The target is a DUF2513 domain-containing protein from Acinetobacter.

Target sequence: MSDYNNNPAGAKQYVLDQIAQIENYEGPHFAIIDLIQDQVYGAIKAYSALGLFDYFEVDELAAKLSKAHWSATSNIINNNFN

Starting nanobody, numbered sequentially along the chain: ELQLVESGGGLVQAGGSLTVSCAASGFDFHKGWKHWSRQAPGKERELVATIARDGVTLYADTVKGRFTISRDNAKNTLYLQMNSLKPEDTAMYYCARMSPQDRGRYYWGQGTQVTVSG

In silico complex, binder last:
């Protein structure tokens, strides 16, 4: 288990690392990437409520998360049907 | 058992509009990720639109601004509103979702055909 500093940089690194798990997912299970996305979105909201992310950072990270999920979803579809 | 039935497809002129629907029976449909995908004859199946549990939507670049995914939880139904249709949108359209009870097993219906004549 990785340790993350309790500061804005550590919070951002945690979120980016979880997004990378979605981006790098090579399995067939949509449920795994859906679960990670839900957890990361919750973390972004929590860090924002604690003042570790401003509005601009929240928008940027949420967009990156959504794009990663789209890409992983498309990849699973491609592997199952194409 | 979860069943998905797509409907609403048909023949439409280029520039026209059409809404396709996906009715689900059984489990609460809004708790999972929901997708529309499509496949034209001889082409690969591609993701068209997604709607997240919290309502956030994403679209393929080729349909952005023309297509809208939505849901009606009371009717357990997923919709894809398609405007400004082009012949390139001609395809079989499939709705899909995952069942949490089946460890992310992918469920889809038999599709509904949309044909756009130029």
């Amino acid at each position: 288990m990785s340790d993350y500093n309790n500061n804005p940089a550590g919070a951002k690194q945690y979120v980016l690392d979880q997004i990378a798990q979605i981006e790098n997912y090579e399995g067939p299970h949509f449920a795994i990437i859906d679960l990670i996305q839900d957890q990361v979105y919750g973390a972004i909201k929590a860090y924002s409520a604690l003042g570790l992310f401003d509005y601009f950072e929240v928008d940027e990270l949420a967009a990156k998360l959504s794009k990663a999920h789209w890409s992983a979803t498309s990849n699973i579809i491609n592997n199952n049907f194409n | 058992e979860l069943q998905l039935v797509e409907s609403g497809g048909g023949l439409v002129q280029a520039g026209g509009s059409l809404t396709v629907s996906c009715a689900a029976s059984g489990f609460d449909f809004h708790k999972g990720w929901k997708h529309w995908s499509r496949q034209a004859p001889g082409k690969e199946r591609e993701l068209v639109a997604t709607i997240a549990r919290d309502g956030v939507t994403l679209y393929a670049d080729t349909v952005k601004g023309r297509f809208t995914i939505s849901r009606d939880n009371a009717k357990n139904t997923l919709y894809l509103q398609m405007n400004s249709l082009k012949p390139e949108d001609t395809a079989m359209y499939y709705c899909a979702r995952m069942s949490p009870q089946d460890r992310g097993r992918y469920y889809w219906g038999q599709g509904t055909q949309v044909t756009v004549s130029g």

Every structure and outcome here is a computed prediction, untested by experiment.

## Position 33

Q: Does asparagine in place of the binder's Trp33, in CDR1, compromise binding?

A: No, predicted binding is intact. Tryptophan rests against target Asp34, Gln37 and His69, and asparagine hydrogen-bonds to the same residues, perhaps making up for the lost ring. The starting design remains the running best.

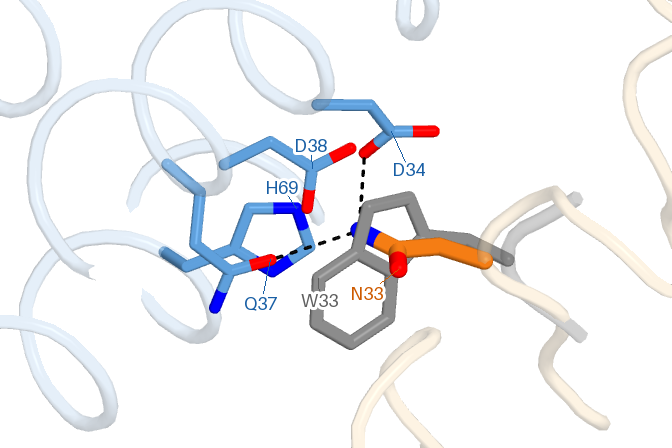
Asparagine (orange) in place of binder Trp33 (gray), with target Asp34, Gln37, Asp38 and His69 in blue. Each close-up shows one of several predicted models, with close polar atoms joined by dashes; the text counts only contacts that most of the models share.

## Position 53

Q: With histidine in place of Arg53 in CDR2, does the binder bind more or less avidly?

A: Apparently neither; modelled binding looks unchanged. A salt bridge to target Asp38 becomes simple packing, which suggests the charge pair is dispensable. The swap is not kept.

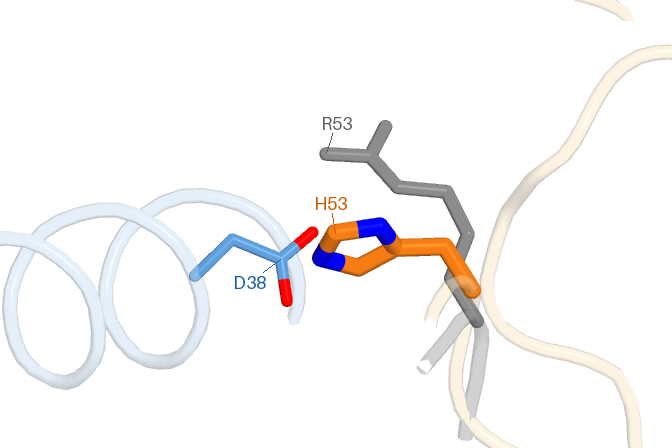
Histidine in place of binder Arg53, with target Asp38.

## Position 57

Q: Does alanine in place of the binder's Thr57, in CDR2, affect binding?

A: It doesn't appear to in the model. Neither residue keeps hold of the target, and a new hydrogen bond from binder Trp33 to target Asp38 brings no evident gain. Threonine stays.

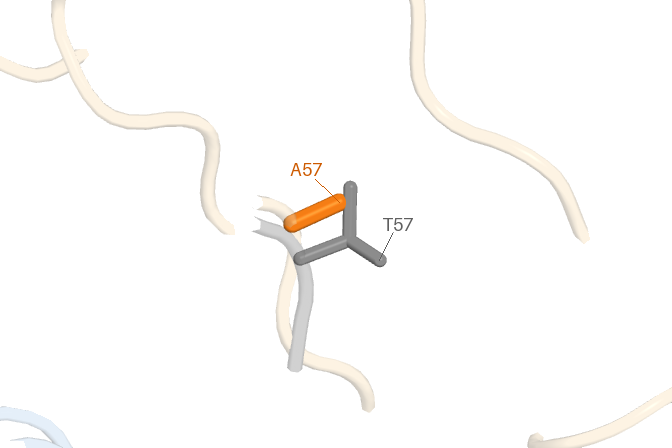
Alanine in place of binder Thr57, with no target residue near enough to draw.

## Position 50

Q: Is binding compromised by phenylalanine in place of the binder's Thr50, in CDR2?

A: Yes, severely, by prediction. Threonine lies against target Trp70, whereas this variant cannot be placed reliably on the target. The ring may be too bulky for the space, though no contacts confirm this. The swap is dropped.

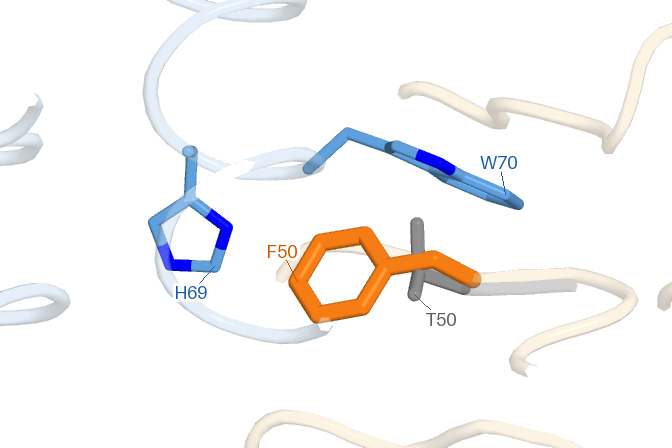
Phenylalanine in place of binder Thr50, with target His69 and Trp70.

## Position 59

Q: With arginine in place of Tyr59 in CDR2, does the binder hold on more or less avidly?

A: Neither, according to the prediction. Both side chains only graze target Trp70, so there is probably little to gain or lose. Tyrosine stays.

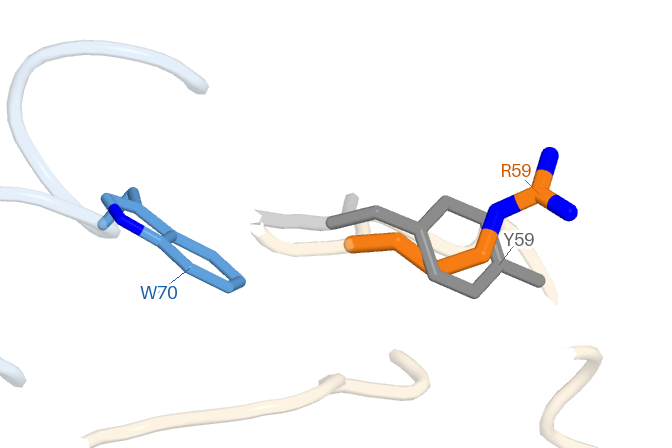
Arginine in place of binder Tyr59, with target Trp70.

## Position 104

Q: Does tyrosine in place of the binder's Gly104, in CDR3, affect binding?

A: It seems to: predicted binding improves. Glycine only brushes target Phe30 and Ala31, while tyrosine settles against target Leu35, plausibly covering hydrophobic surface that glycine cannot reach. Elsewhere, binder Trp33 gains a hydrogen bond to target Asp38, binder Tyr106 meets target Asp34, and binder Met98 leaves target Ala31. This variant becomes the running best.

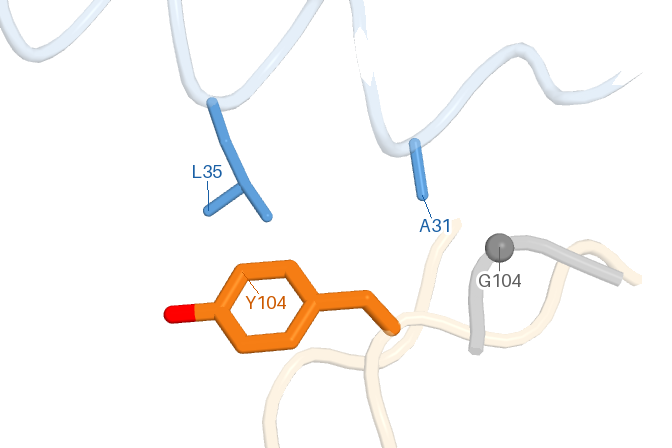
Tyrosine in place of binder Gly104, with target Ala31 and Leu35 and the old binder laid onto the new pose.

## Positions 28, 52 and 58

Q: The binder takes threonine in place of Asp28 in CDR1, plus serine in place of Ala52 and asparagine in place of Leu58 in CDR2. Is binding compromised?

A: It isn't; it is predicted to strengthen. Position 28 has no lasting target contact before or after, and Ser52 just reaches target Gln37. Asn58 keeps leucine's contact with target Trp70 but gives up Ser66. Binder Val56 now meets target Tyr41, while binder Asp54 comes near the like-charged target Asp38. No single swap can take the credit, and all three enter the running best.

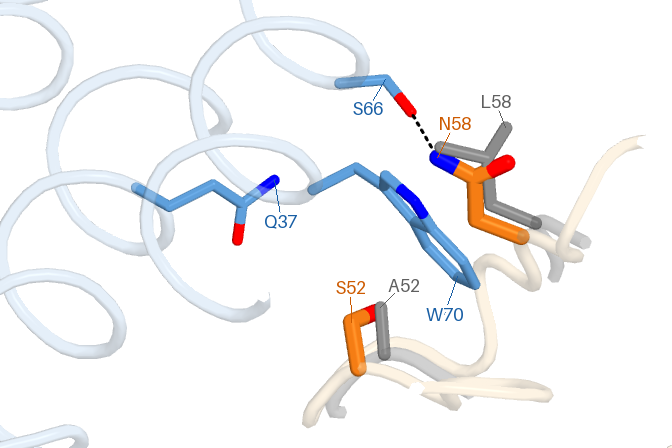
Asparagine in place of binder Leu58 and serine in place of Ala52, with target Gln37, Ser66 and Trp70.

## Position 33 again

Q: With lysine in place of Trp33, does the binder bind more or less avidly?

A: Far less avidly, the model suggests. Lysine touches target Asp34 and hydrogen-bonds to Gln37, but loses tryptophan's contacts with His69 and Asp38. Binder Tyr104 also slips off target Leu35. Since asparagine is tolerated in the starting design, the trouble may be a flexible, charged chain fitting this patch poorly, more than the missing ring. Tryptophan stays.

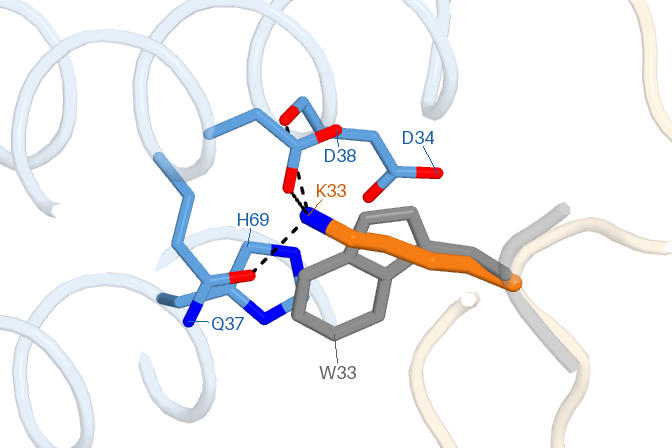
Lysine in place of binder Trp33, with target Asp34, Gln37, Asp38 and His69.

## Position 35

Q: Does phenylalanine in place of the binder's His35, in CDR1, affect binding?

A: It seems to: computed binding weakens sharply. Histidine only skims target Phe30 and Ile77, while phenylalanine presses on Phe30. Other contacts appear too, including a salt bridge from binder Arg53 to target Asp38, but binder Trp33 loses its packing and hydrogen bond with Asp38. The larger, nonpolar ring may unsettle its neighbours, though the contacts hardly explain so large a loss. Histidine stays.

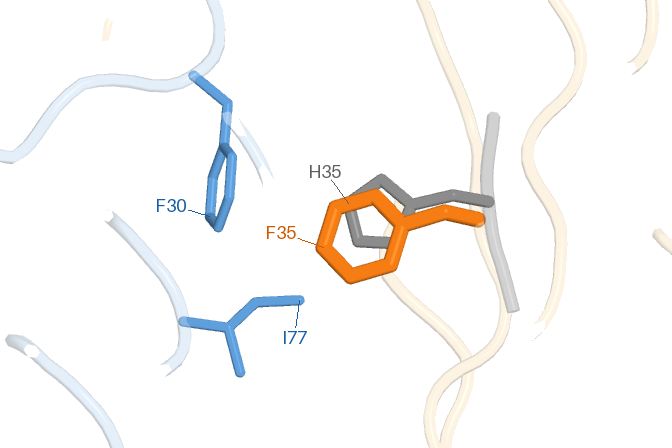
Phenylalanine in place of binder His35, with target Phe30 and Ile77.

## Position 34

Q: Does serine in place of the binder's Lys34, in CDR1, compromise binding?

A: It doesn't; it strengthens modelled binding. Neither residue steadily touches the target, so the effect is probably indirect. Binder His35 now rests on target Phe30, binder Met98 meets target Asp34, and binder Asp54 no longer sits close to target Asp38, which may ease repulsion. This variant becomes the running best.

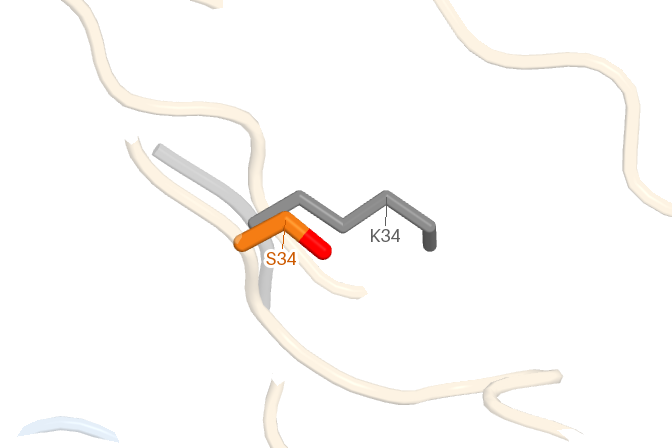
Serine in place of binder Lys34, with no target residue near enough to draw.

## Position 98

Q: With glycine in place of Met98 in CDR3, does the binder bind more or less avidly?

A: Less avidly, by prediction. Methionine lies against target Asp34, and glycine has no side chain to do so; it may also loosen the loop. Binder Tyr104 picks up target His29 and Ile32, apparently without compensating. Methionine stays.

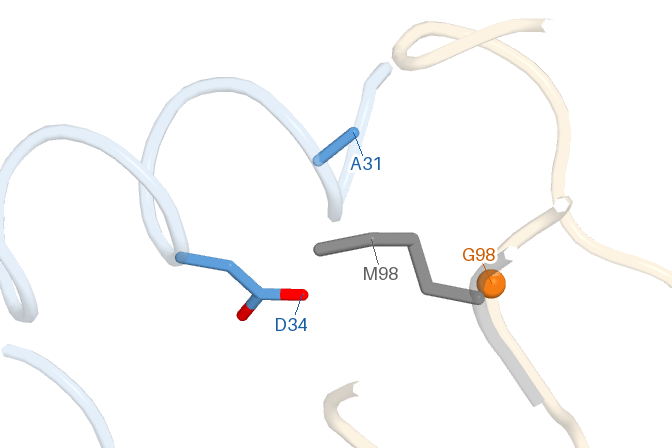
Glycine in place of binder Met98, with target Ala31 and Asp34.

## Position 53 again

Q: Does lysine in place of the binder's Arg53 affect binding?

A: It isn't predicted to. In the running best, arginine simply leans on target Asp38, and lysine, also long and positive, does likewise. The swap is not kept.

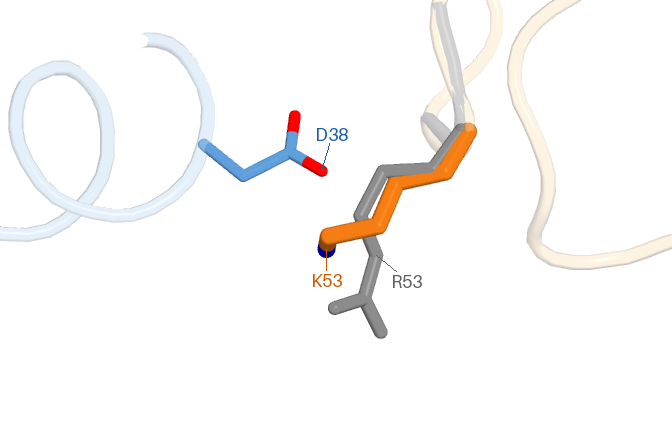
Lysine in place of binder Arg53, with target Asp38.

## Serine at position 53

Q: Does serine in place of the binder's Arg53 compromise binding?

A: No, computed binding holds. A hydrogen bond replaces the packing against target Asp38, while binder Met98 loses target Asp34. Together with histidine and lysine, this suggests that neither length nor positive charge is essential here. Arginine stays.

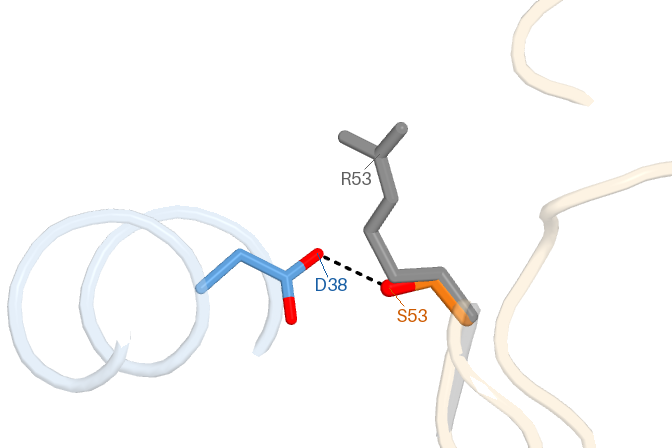
Serine in place of binder Arg53, with target Asp38.

## Position 106

Q: With leucine in place of Tyr106 in CDR3, does the binder bind more or less avidly?

A: Much less avidly in the model. Tyrosine covers target Phe30, Ala31 and Asp34 and hydrogen-bonds to Asp34, while leucine touches only Phe30 and Phe81. Binder Arg53, Tyr104 and Trp108 also lose target Asp38, Leu35 and Phe30, respectively. This mixed surface probably suits a broad ring with a polar tip, and leucine offers neither. Tyrosine stays.

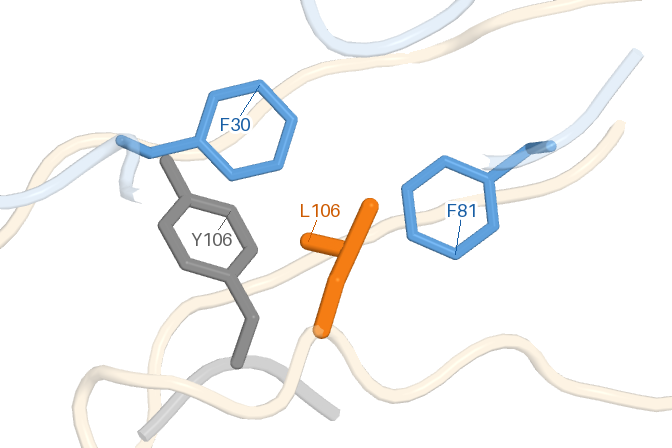
Leucine in place of binder Tyr106, with target Phe30 and Phe81 and the old binder laid onto the new pose.

## Position 104 again

Q: Does tryptophan in place of the binder's Tyr104 affect binding?

A: Apparently not; the prediction is about the same. Either ring rests on target Leu35, so tyrosine may already supply enough surface. It stays.

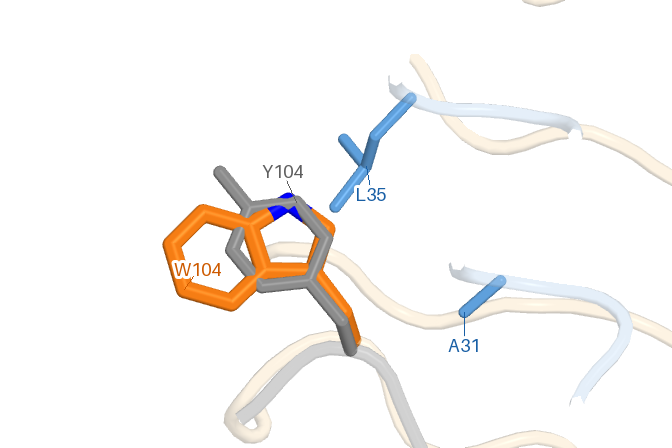
Tryptophan in place of binder Tyr104, with target Ala31 and Leu35.

## Position 58 again

Q: Does tryptophan in place of the binder's Asn58 compromise binding?

A: No, binding is expected to remain intact. Both residues lie against target Trp70, and tryptophan trades the hydrogen bond with target Ser66 for packing, seemingly an even exchange. Asparagine stays.

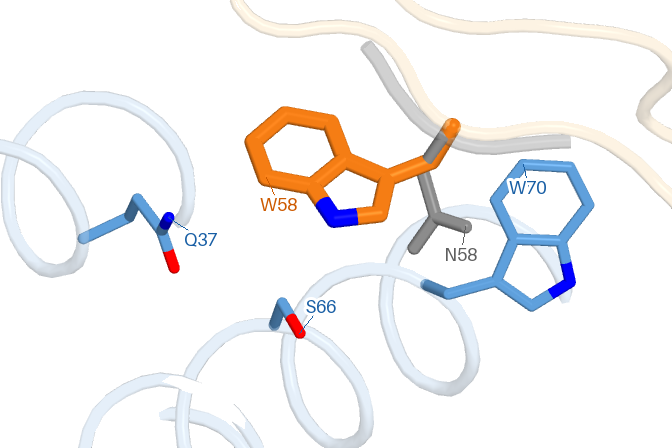
Tryptophan in place of binder Asn58, with target Gln37, Ser66 and Trp70.

## What the target wants

The best design overall carries Thr28, Ser34, Ser52, Asn58 and Tyr104. It is predicted to bind far better than the start, with a confidently modelled interface.

Final sequence: ELQLVESGGGLVQAGGSLTVSCAASGFTFHKGWSHWSRQAPGKERELVATISRDGVTNYADTVKGRFTISRDNAKNTLYLQMNSLKPEDTAMYYCARMSPQDRYRYYWGQGTQVTVSG

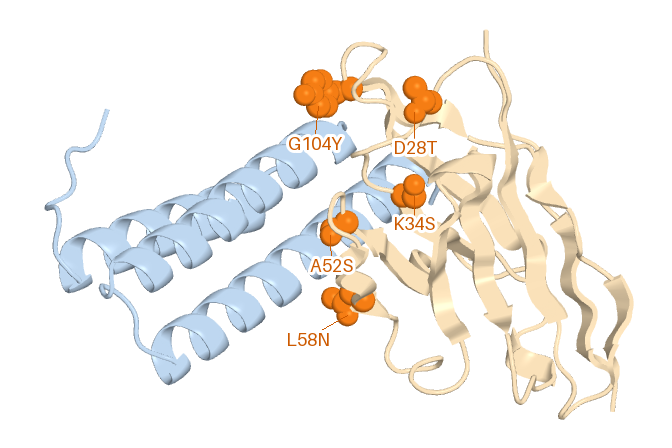
The final complex, with the target pale blue, the binder pale orange and the changed side chains as orange spheres.

The predictions favor a binder whose CDR3 covers the target's helical stretch from Phe30 to Leu35, with tyrosine at binder position 106, an aromatic ring at 104 and methionine rather than glycine at 98. In CDR1 they favor serine over lysine at 34, and a residue at 33 that spans target Asp34, Gln37 and His69, as tryptophan does and, in the starting design, asparagine too. Binder position 53 accepts varied polar side chains, and 58 takes asparagine or tryptophan.

The binder's framework residues Glu44, Arg45, Leu47, Ala60 and Trp108 cover the target from Trp70 to Asn82, though no variant tests them. The swaps most strongly predicted to harm binding, and so the ones to avoid in the binder, are lysine at 33, phenylalanine at 35 or 50, and leucine at 106.